# Mutating a minibinder against a DUF488 protein

The target is a DUF488 domain-containing protein from Ktedonobacterales.

Target sequence: MSGRVYLLGYAAPGAAGQLEQWMADTSVVLVDIRLAARSRWMREWNKGWLVKRWGDRYVHESRLGNVNYQDRRQPIAICDLPGGLAVVTDLLSQDRSVVLLCACADESLCHRRVVAEALASLET

Starting binder: DLLAFFMSLTPEQIFQFMQFLYKNGIVSSEFQQEIVLMGEEEDEESDEEMARRFAAALERDLQ

Here is the predicted structure of the unmutated complex.
Amino acid sequence: MSGRVYLLGYAAPGAAGQLEQWMADTSVVLVDIRLAARSRWMREWNKGWLVKRWGDRYVHESRLGNVNYQDRRQPIAICDLPGGLAVVTDLLSQDRSVVLLCACADESLCHRRVVAEALASLET
Amino acid sequence: DLLAFFMSLTPEQIFQFMQFLYKNGIVSSEFQQEIVLMGEEEDEESDEEMARRFAAALERDLQ
């Protein structure tokens, strides 16, 4: 696995520009790890728009979503971490890089950090 | 009245105001997360209910 893992929250300042910079490398895949791939606030981050923009370089992997995203007092709980990680590791094994997409700006509060740590622990 | 003010705004304006508060360090990352994730919910809340939830979250964060 030689690909890189990038983390992106679409509410972060400059998120759209950063995504375009990473996706300029055609080997990069946008992996949407939201349980629900939509935003009522920012419609350009809806699944339909992202599919239209990126085609097969966009993957919605809801198994990597946080089932508790509606109640921040609940712990982060990934829907199916092993199943979702298999998709990402397969991409990395194909020498592709991934952008893990979720919502909030601060990654320390977001489940993307949990997913990234899990991916890092798989390297030997 | 804070609620009355937010009820006069569109959802886009409320979100832009939230992002302004966040960028200027006025509200926490936890507040930003709560508001951003509200937009991912399936419910088709009225603009009024979204404004009410925004105002309540803001009051909690500023305490």

All structures and outcomes here come from computational predictions of the binding interface, and none were measured.

1. E30D+M50Y was predicted to bind more weakly than the starting design, which remained the baseline. In helix 3, the shorter D30 traded contact with target L109 for a salt bridge to target R72. In helix 4, Y50 lay against target R40 and W41, just as methionine had. The new charge pair brought no net benefit, though either mutation could have caused the decline.

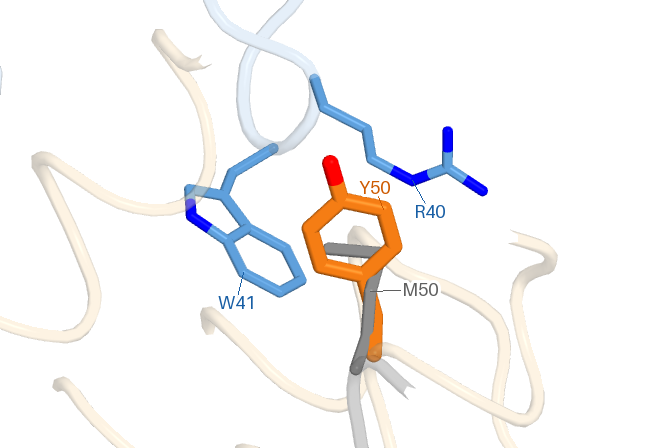
M50Y beside target R40 and W41, with the old side chain in gray, the new one in orange and target residues in blue. The close-ups each come from a single predicted structure, whose polar contacts are dashed; a bond that most other predictions lack is treated as absent in the text.

2. S46T made no appreciable difference to predicted binding and was not kept. The binder's loop serine only grazed target R40, and threonine found no lasting partner. An extra methyl group probably mattered little this far out on the rim.

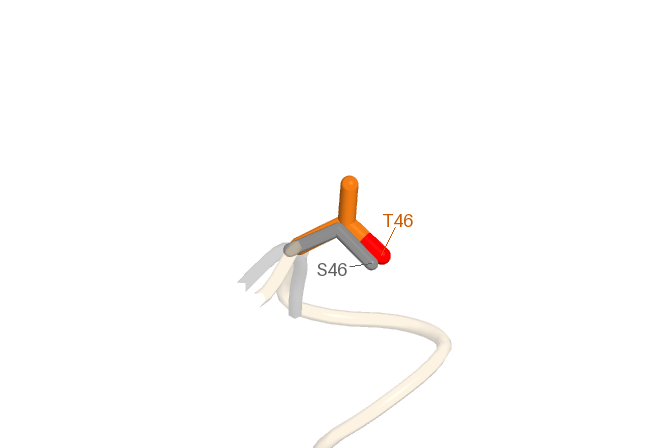
S46T, with no target residue near enough to be drawn.

3. E30P+Q33E+V36D was predicted to be severely damaging, and the binder could no longer be placed reliably. In the baseline, E30 touched target L109, Q33 reached target R72, C104 and the L109 backbone, and V36 nestled against target Y10, A11 and A103. Proline may have disrupted helix 3, and aspartate may have been costly on that largely nonpolar patch, but their effects could not be separated.

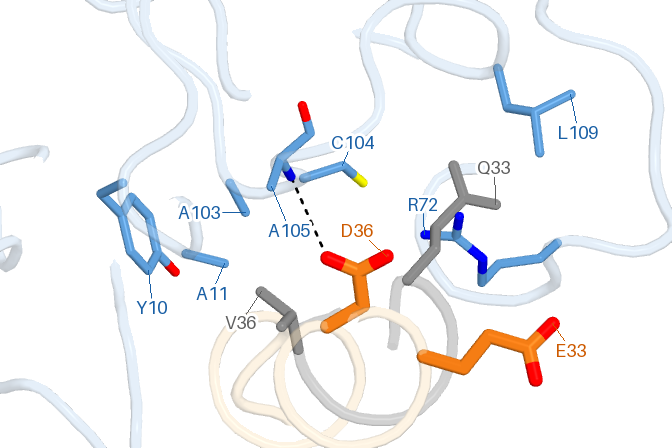
V36D and Q33E, with target Y10, A11, R72, A103, C104, A105 and L109.

4. E12K produced a better predicted binder and became the baseline. The helix 2 glutamate had lacked a regular partner. Lysine formed a salt bridge with target E44, rested against target M42 and made a backbone-to-backbone hydrogen bond with target W41. Binder F15 also gained contact with target Y10 and A11, although a few helix 3 contacts slipped. Placing a positive charge near an acidic target residue plausibly helped seat helix 2.

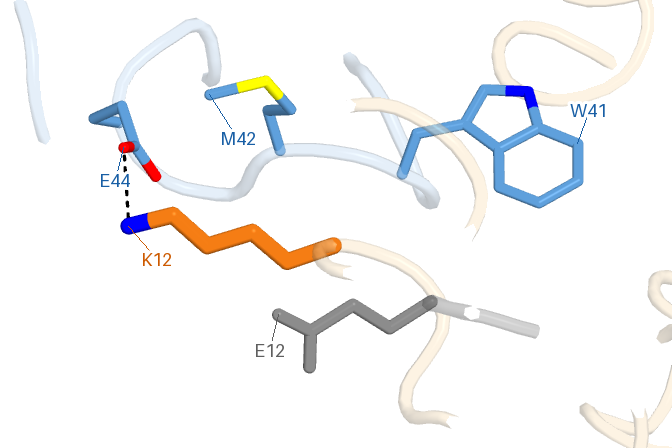
E12K with target W41, M42 and E44.

5. Q32G was predicted to weaken binding and was dropped. The helix 3 glutamine had covered target A11, C104 and A105 and hydrogen-bonded to the A105 backbone. Glycine kept none of this, and binder V36 also lost touch with target Y10 and A11. Removing the side chain probably left a gap, while glycine's flexibility may have loosened the helix.

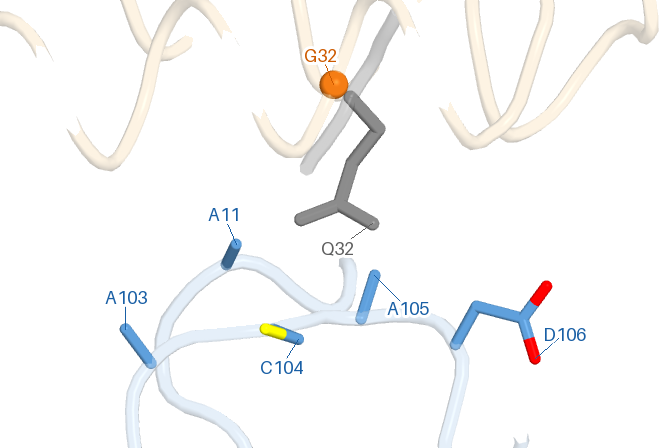
Q32G with target A11, A103, C104, A105 and D106.

6. F15A+S29Y+M38G was a far poorer predicted binder, with no dependable binding arrangement. Binder F15 had spanned target Y10, A11, W41 and M42, M38 had leaned on target W41, and S29 had hydrogen-bonded to target D106. Stripping large hydrophobic side chains from around the tryptophan is a plausible cause, though the bulky Y29 could also have contributed.

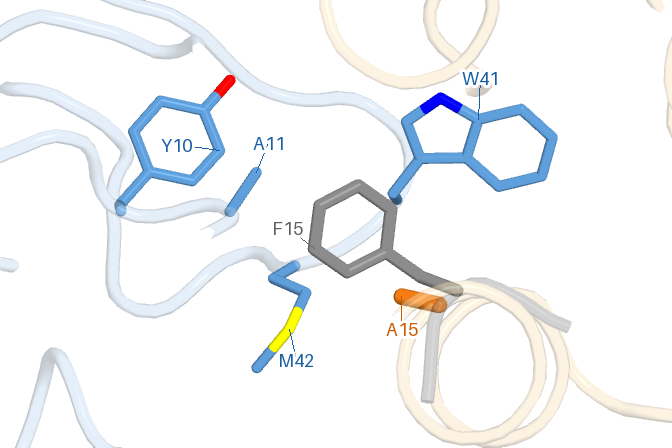
F15A, with the variant overlaid on the earlier design's pose, beside target Y10, A11, W41 and M42.

7. Q32I+L37F was predicted to bind more weakly than the baseline. I32 still touched target A11 and A105 but could not make glutamine's hydrogen bond. Binder L37 had lain against target R72, whereas F37 met target Y69 and C104. Binder E34 lost its salt bridge to R72, and binder V36 drew away from target Y10 and A11. Helix 3 may have seated less well, with neither mutation clearly responsible.

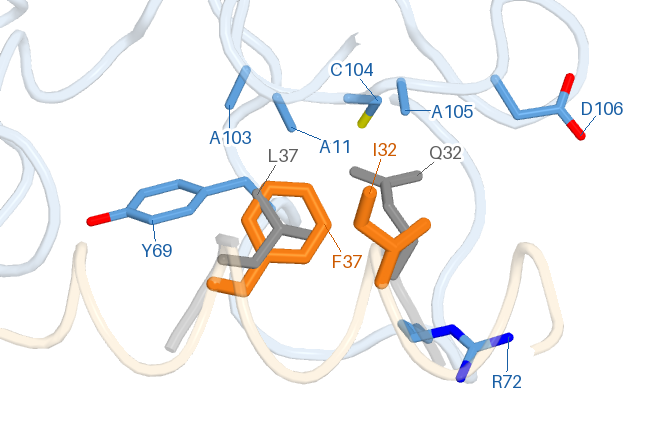
Q32I and L37F with target A11, Y69, R72, A103, C104, A105 and D106.

8. V36Y was predicted to be tolerated, with no real gain, so valine stayed. Tyrosine retained the contacts with target A103 and C104 but gave up target Y10 and A11. Binder Q19 picked up target P13, while binder E34 and E40 lost their salt bridges to target R72 and R34. The site apparently could accommodate a ring through rearrangement, and those salt bridges seemed dispensable here.

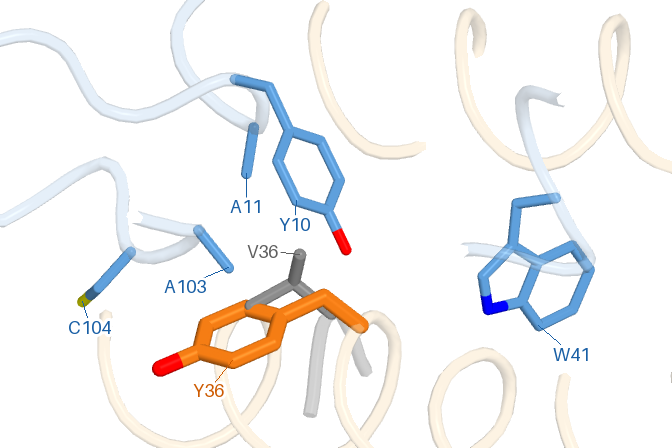
V36Y with target Y10, A11, W41, A103 and C104.

9. With G39Y, predicted binding became weaker. Near the end of helix 3, tyrosine preserved glycine's backbone hydrogen bond to target R40 and added side-chain contact with target R40 and W41. However, binder K12 lost its backbone bond to W41, and binder Q32 and L37 lost contact with target A11 and R72, respectively. Glycine probably allowed a close approach that the ring disturbed.

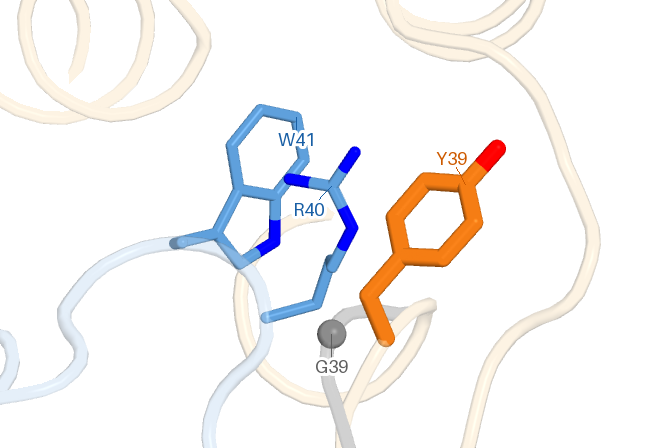
G39Y with target R40 and W41.

10. K12R+Y22A+E45Y was predicted to be damaging and was discarded. R12 kept the salt bridge to target E44 but lacked lysine's contacts with target W41 and M42. A22 could not reach target A105 as tyrosine had, while the loop residue Y45 retained the backbone bond to target R40. Binder F15, Q19 and K23 also lost contacts, suggesting that helix 2 sat less snugly despite the conserved charge.

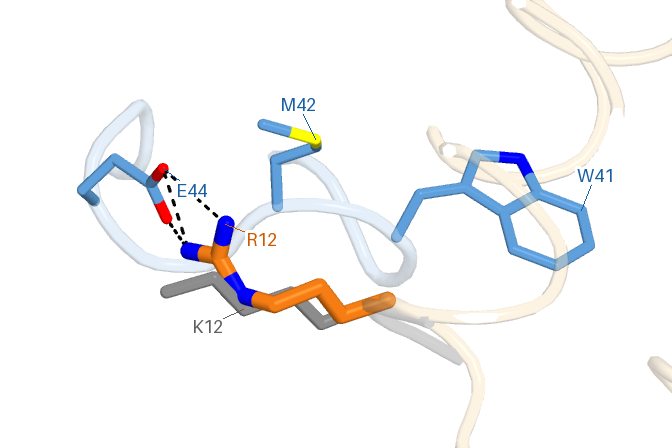
K12R with target W41, M42 and E44.

11. K23W+I35A+G39Y gave a much poorer predicted binder, whose position on the target was uncertain. Binder K23 had touched target P13, I35 had met target W41 through both side chain and backbone, and G39 had bonded to the target R40 backbone. G39Y alone had been less harmful, so trimming I35, enlarging K23 or both probably added to the damage.

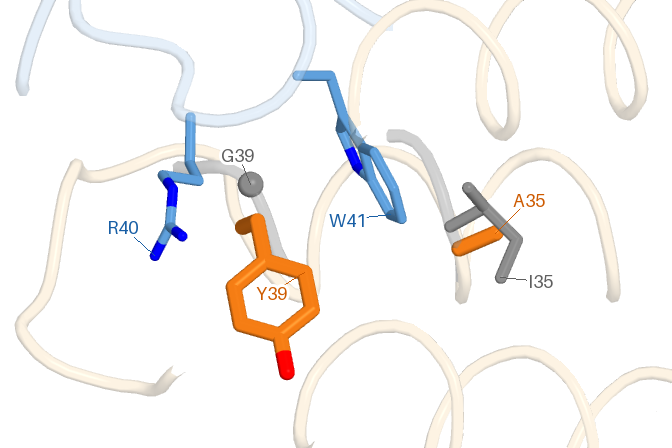
G39Y and I35A with target R40 and W41.

12. E40D was predicted to bind far more weakly. At the end of helix 3, glutamate had hydrogen-bonded to target Y10, paired with target R34 and made backbone bonds to target R38 and Y69. Aspartate, with the same charge but one methylene less, merely brushed target A36, R38, S39 and Y69. Binder K12 also lost its links to target W41 and E44. The shorter reach probably unsettled this polar network and, with it, the wider interface.

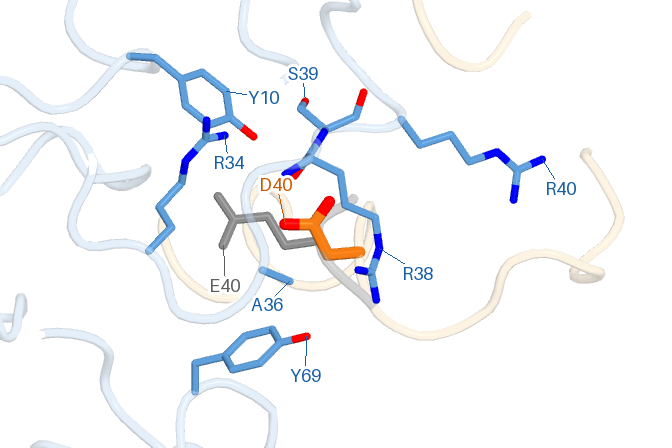
E40D with target Y10, R34, A36, R38, S39, R40 and Y69.

13. Q32V+E34Q+V36I was predicted to bind more tightly, and all three helix 3 mutations entered the baseline. The contacts offered little explanation. V32 only skimmed target A11 and A105, Q34 gave up the salt bridge to target R72, and I36 touched target A11 and A103 but not Y10 or C104. Binder L37 shifted from target R72 to Q70, and binder E40 lost its bond to target Y10. A better nonpolar fit is possible, but no single mutation could be credited.

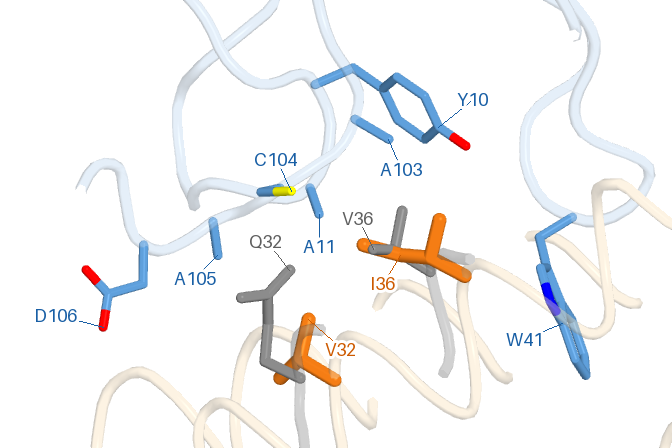
V36I and Q32V with target Y10, A11, W41, A103, C104, A105 and D106.

14. S29N+Q33R+E42K left predicted binding about the same and was not adopted. N29 preserved serine's hydrogen bond to target D106 and reached target L109. R33 lost glutamine's contact with target C104 and put a positive charge beside target R72. In the loop, K42 still touched target R38 but forfeited the salt bridge. New interactions, including binder E30 pairing with R72, may have offset the less favorable charges.

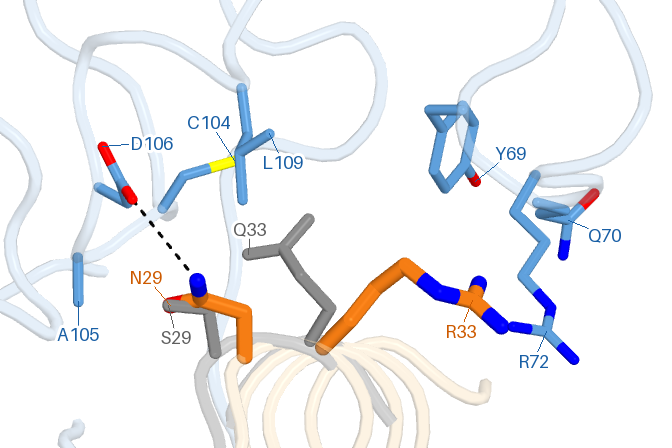
Q33R and S29N with target Y69, Q70, R72, C104, A105, D106 and L109.

15. E45H+D61Y was predicted to be advantageous and became the baseline. H45 made the same backbone bond to target R40 as glutamate had, and position 61 in helix 4 stayed clear of the target before and after. Nearby, binder E41 gained a backbone bond to target R38, and binder D47 a salt bridge to R40. Removing negative charge may have helped this acidic stretch settle, but the benefit was indirect and could have come from either mutation.

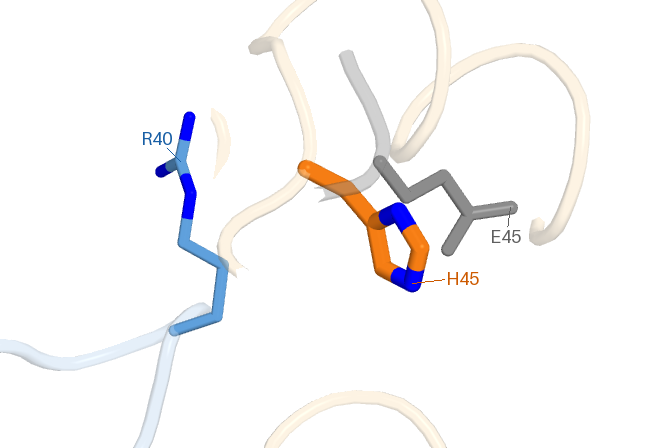
E45H with target R40.

16. G39Y+F54A was predicted to be highly damaging. Y39 again pressed against target R40 and W41, this time without the backbone bond to R40. In helix 4, F54 had rested on W41, which alanine hardly reached. Binder E40 also lost its backbone bond to target R38. Crowding one spot beside the tryptophan while hollowing out another probably compounded the harm.

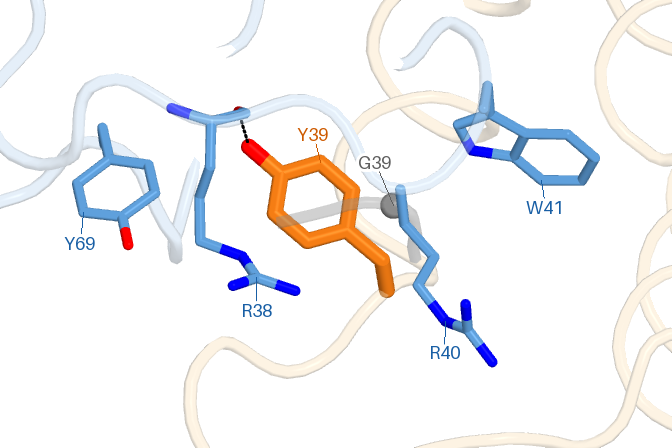
G39Y with target R38, R40, W41 and Y69.

17. V32R made a far poorer predicted binder. Valine had lightly touched target A11 and A105, and arginine only brushed target A105 and D106, forming no salt bridge with the aspartate. Binder E40 regained some hydrogen bonds, but binder K12, F15 and Q19 lost contact with target M42, Y10 and A11, respectively. A long, charged side chain here may have displaced helix 2.

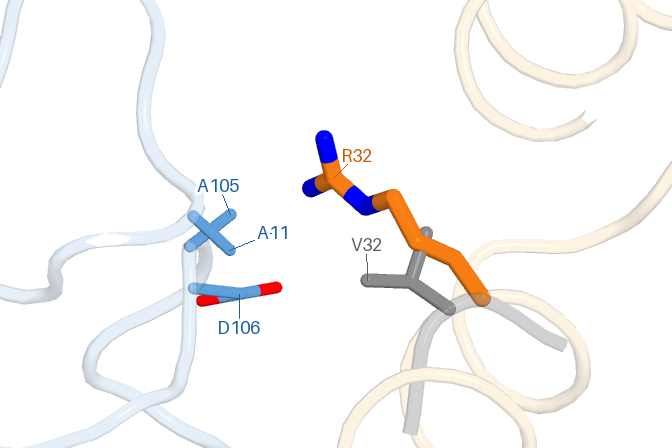
V32R with target A11, A105 and D106.

18. Y22F+V32I+I36F was predicted to bind much more weakly, and no trustworthy placement emerged. Binder Y22 had contacted target A105, V32 had sat near target A11 and A105, and I36 had met target A11 and A103. Enlarging positions 32 and 36 together may have crowded this patch. Still, tyrosine had been tolerated at 36 earlier, and losing the Y22 hydroxyl may also have mattered.

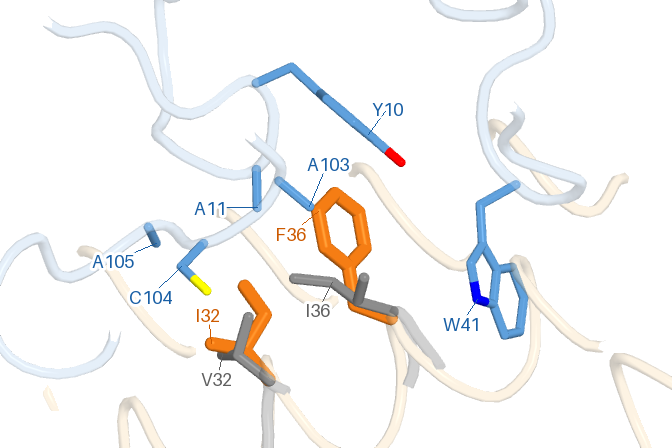
I36F and V32I with target Y10, A11, W41, A103, C104 and A105.

The best design overall was variant 15, carrying E12K+Q32V+E34Q+V36I+E45H+D61Y. It was a far better predicted binder than the starting design, with a confidently modelled interface.

Final binder: DLLAFFMSLTPKQIFQFMQFLYKNGIVSSEFVQQIILMGEEEDEHSDEEMARRFAAALERYLQ

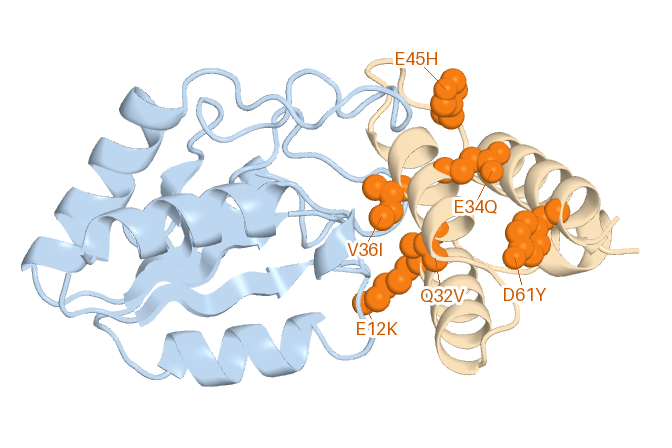
The final complex, with the target in pale blue, the binder in pale orange and side chains that differ from the start as orange spheres.

Taken together, the predictions favored a hydrophobic cradle around target W41, built from binder P11, I14, F15, I35, M38, M50 and F54. Every variant that cut one of these to alanine or glycine fared much worse, although each carried other mutations too. Beside the cradle, the predictions favored lysine at binder position 12, pairing with target E44, the only improvement traced to a single mutation.

Along the target's R38 to W41 loop, the preferred binders relied on backbone hydrogen bonds from positions 35, 39, 40, 41 and 45, with binder E44 and D47 supplying negative charge for target R40. Glycine was favored over tyrosine at binder position 39, and glutamate strongly over aspartate at 40.

Against target A11 and A103 to A105, the best combination had valine at binder position 32 and isoleucine at 36, flanked by binder Q19 and Y22. Glutamine also served at 32, while glycine and especially arginine were disfavored. The predictions also argued against proline at binder position 30 combined with acids at 33 and 36, and against adding bulk or salt bridges for their own sake: extra contacts did little when the rest of the interface lost its fit.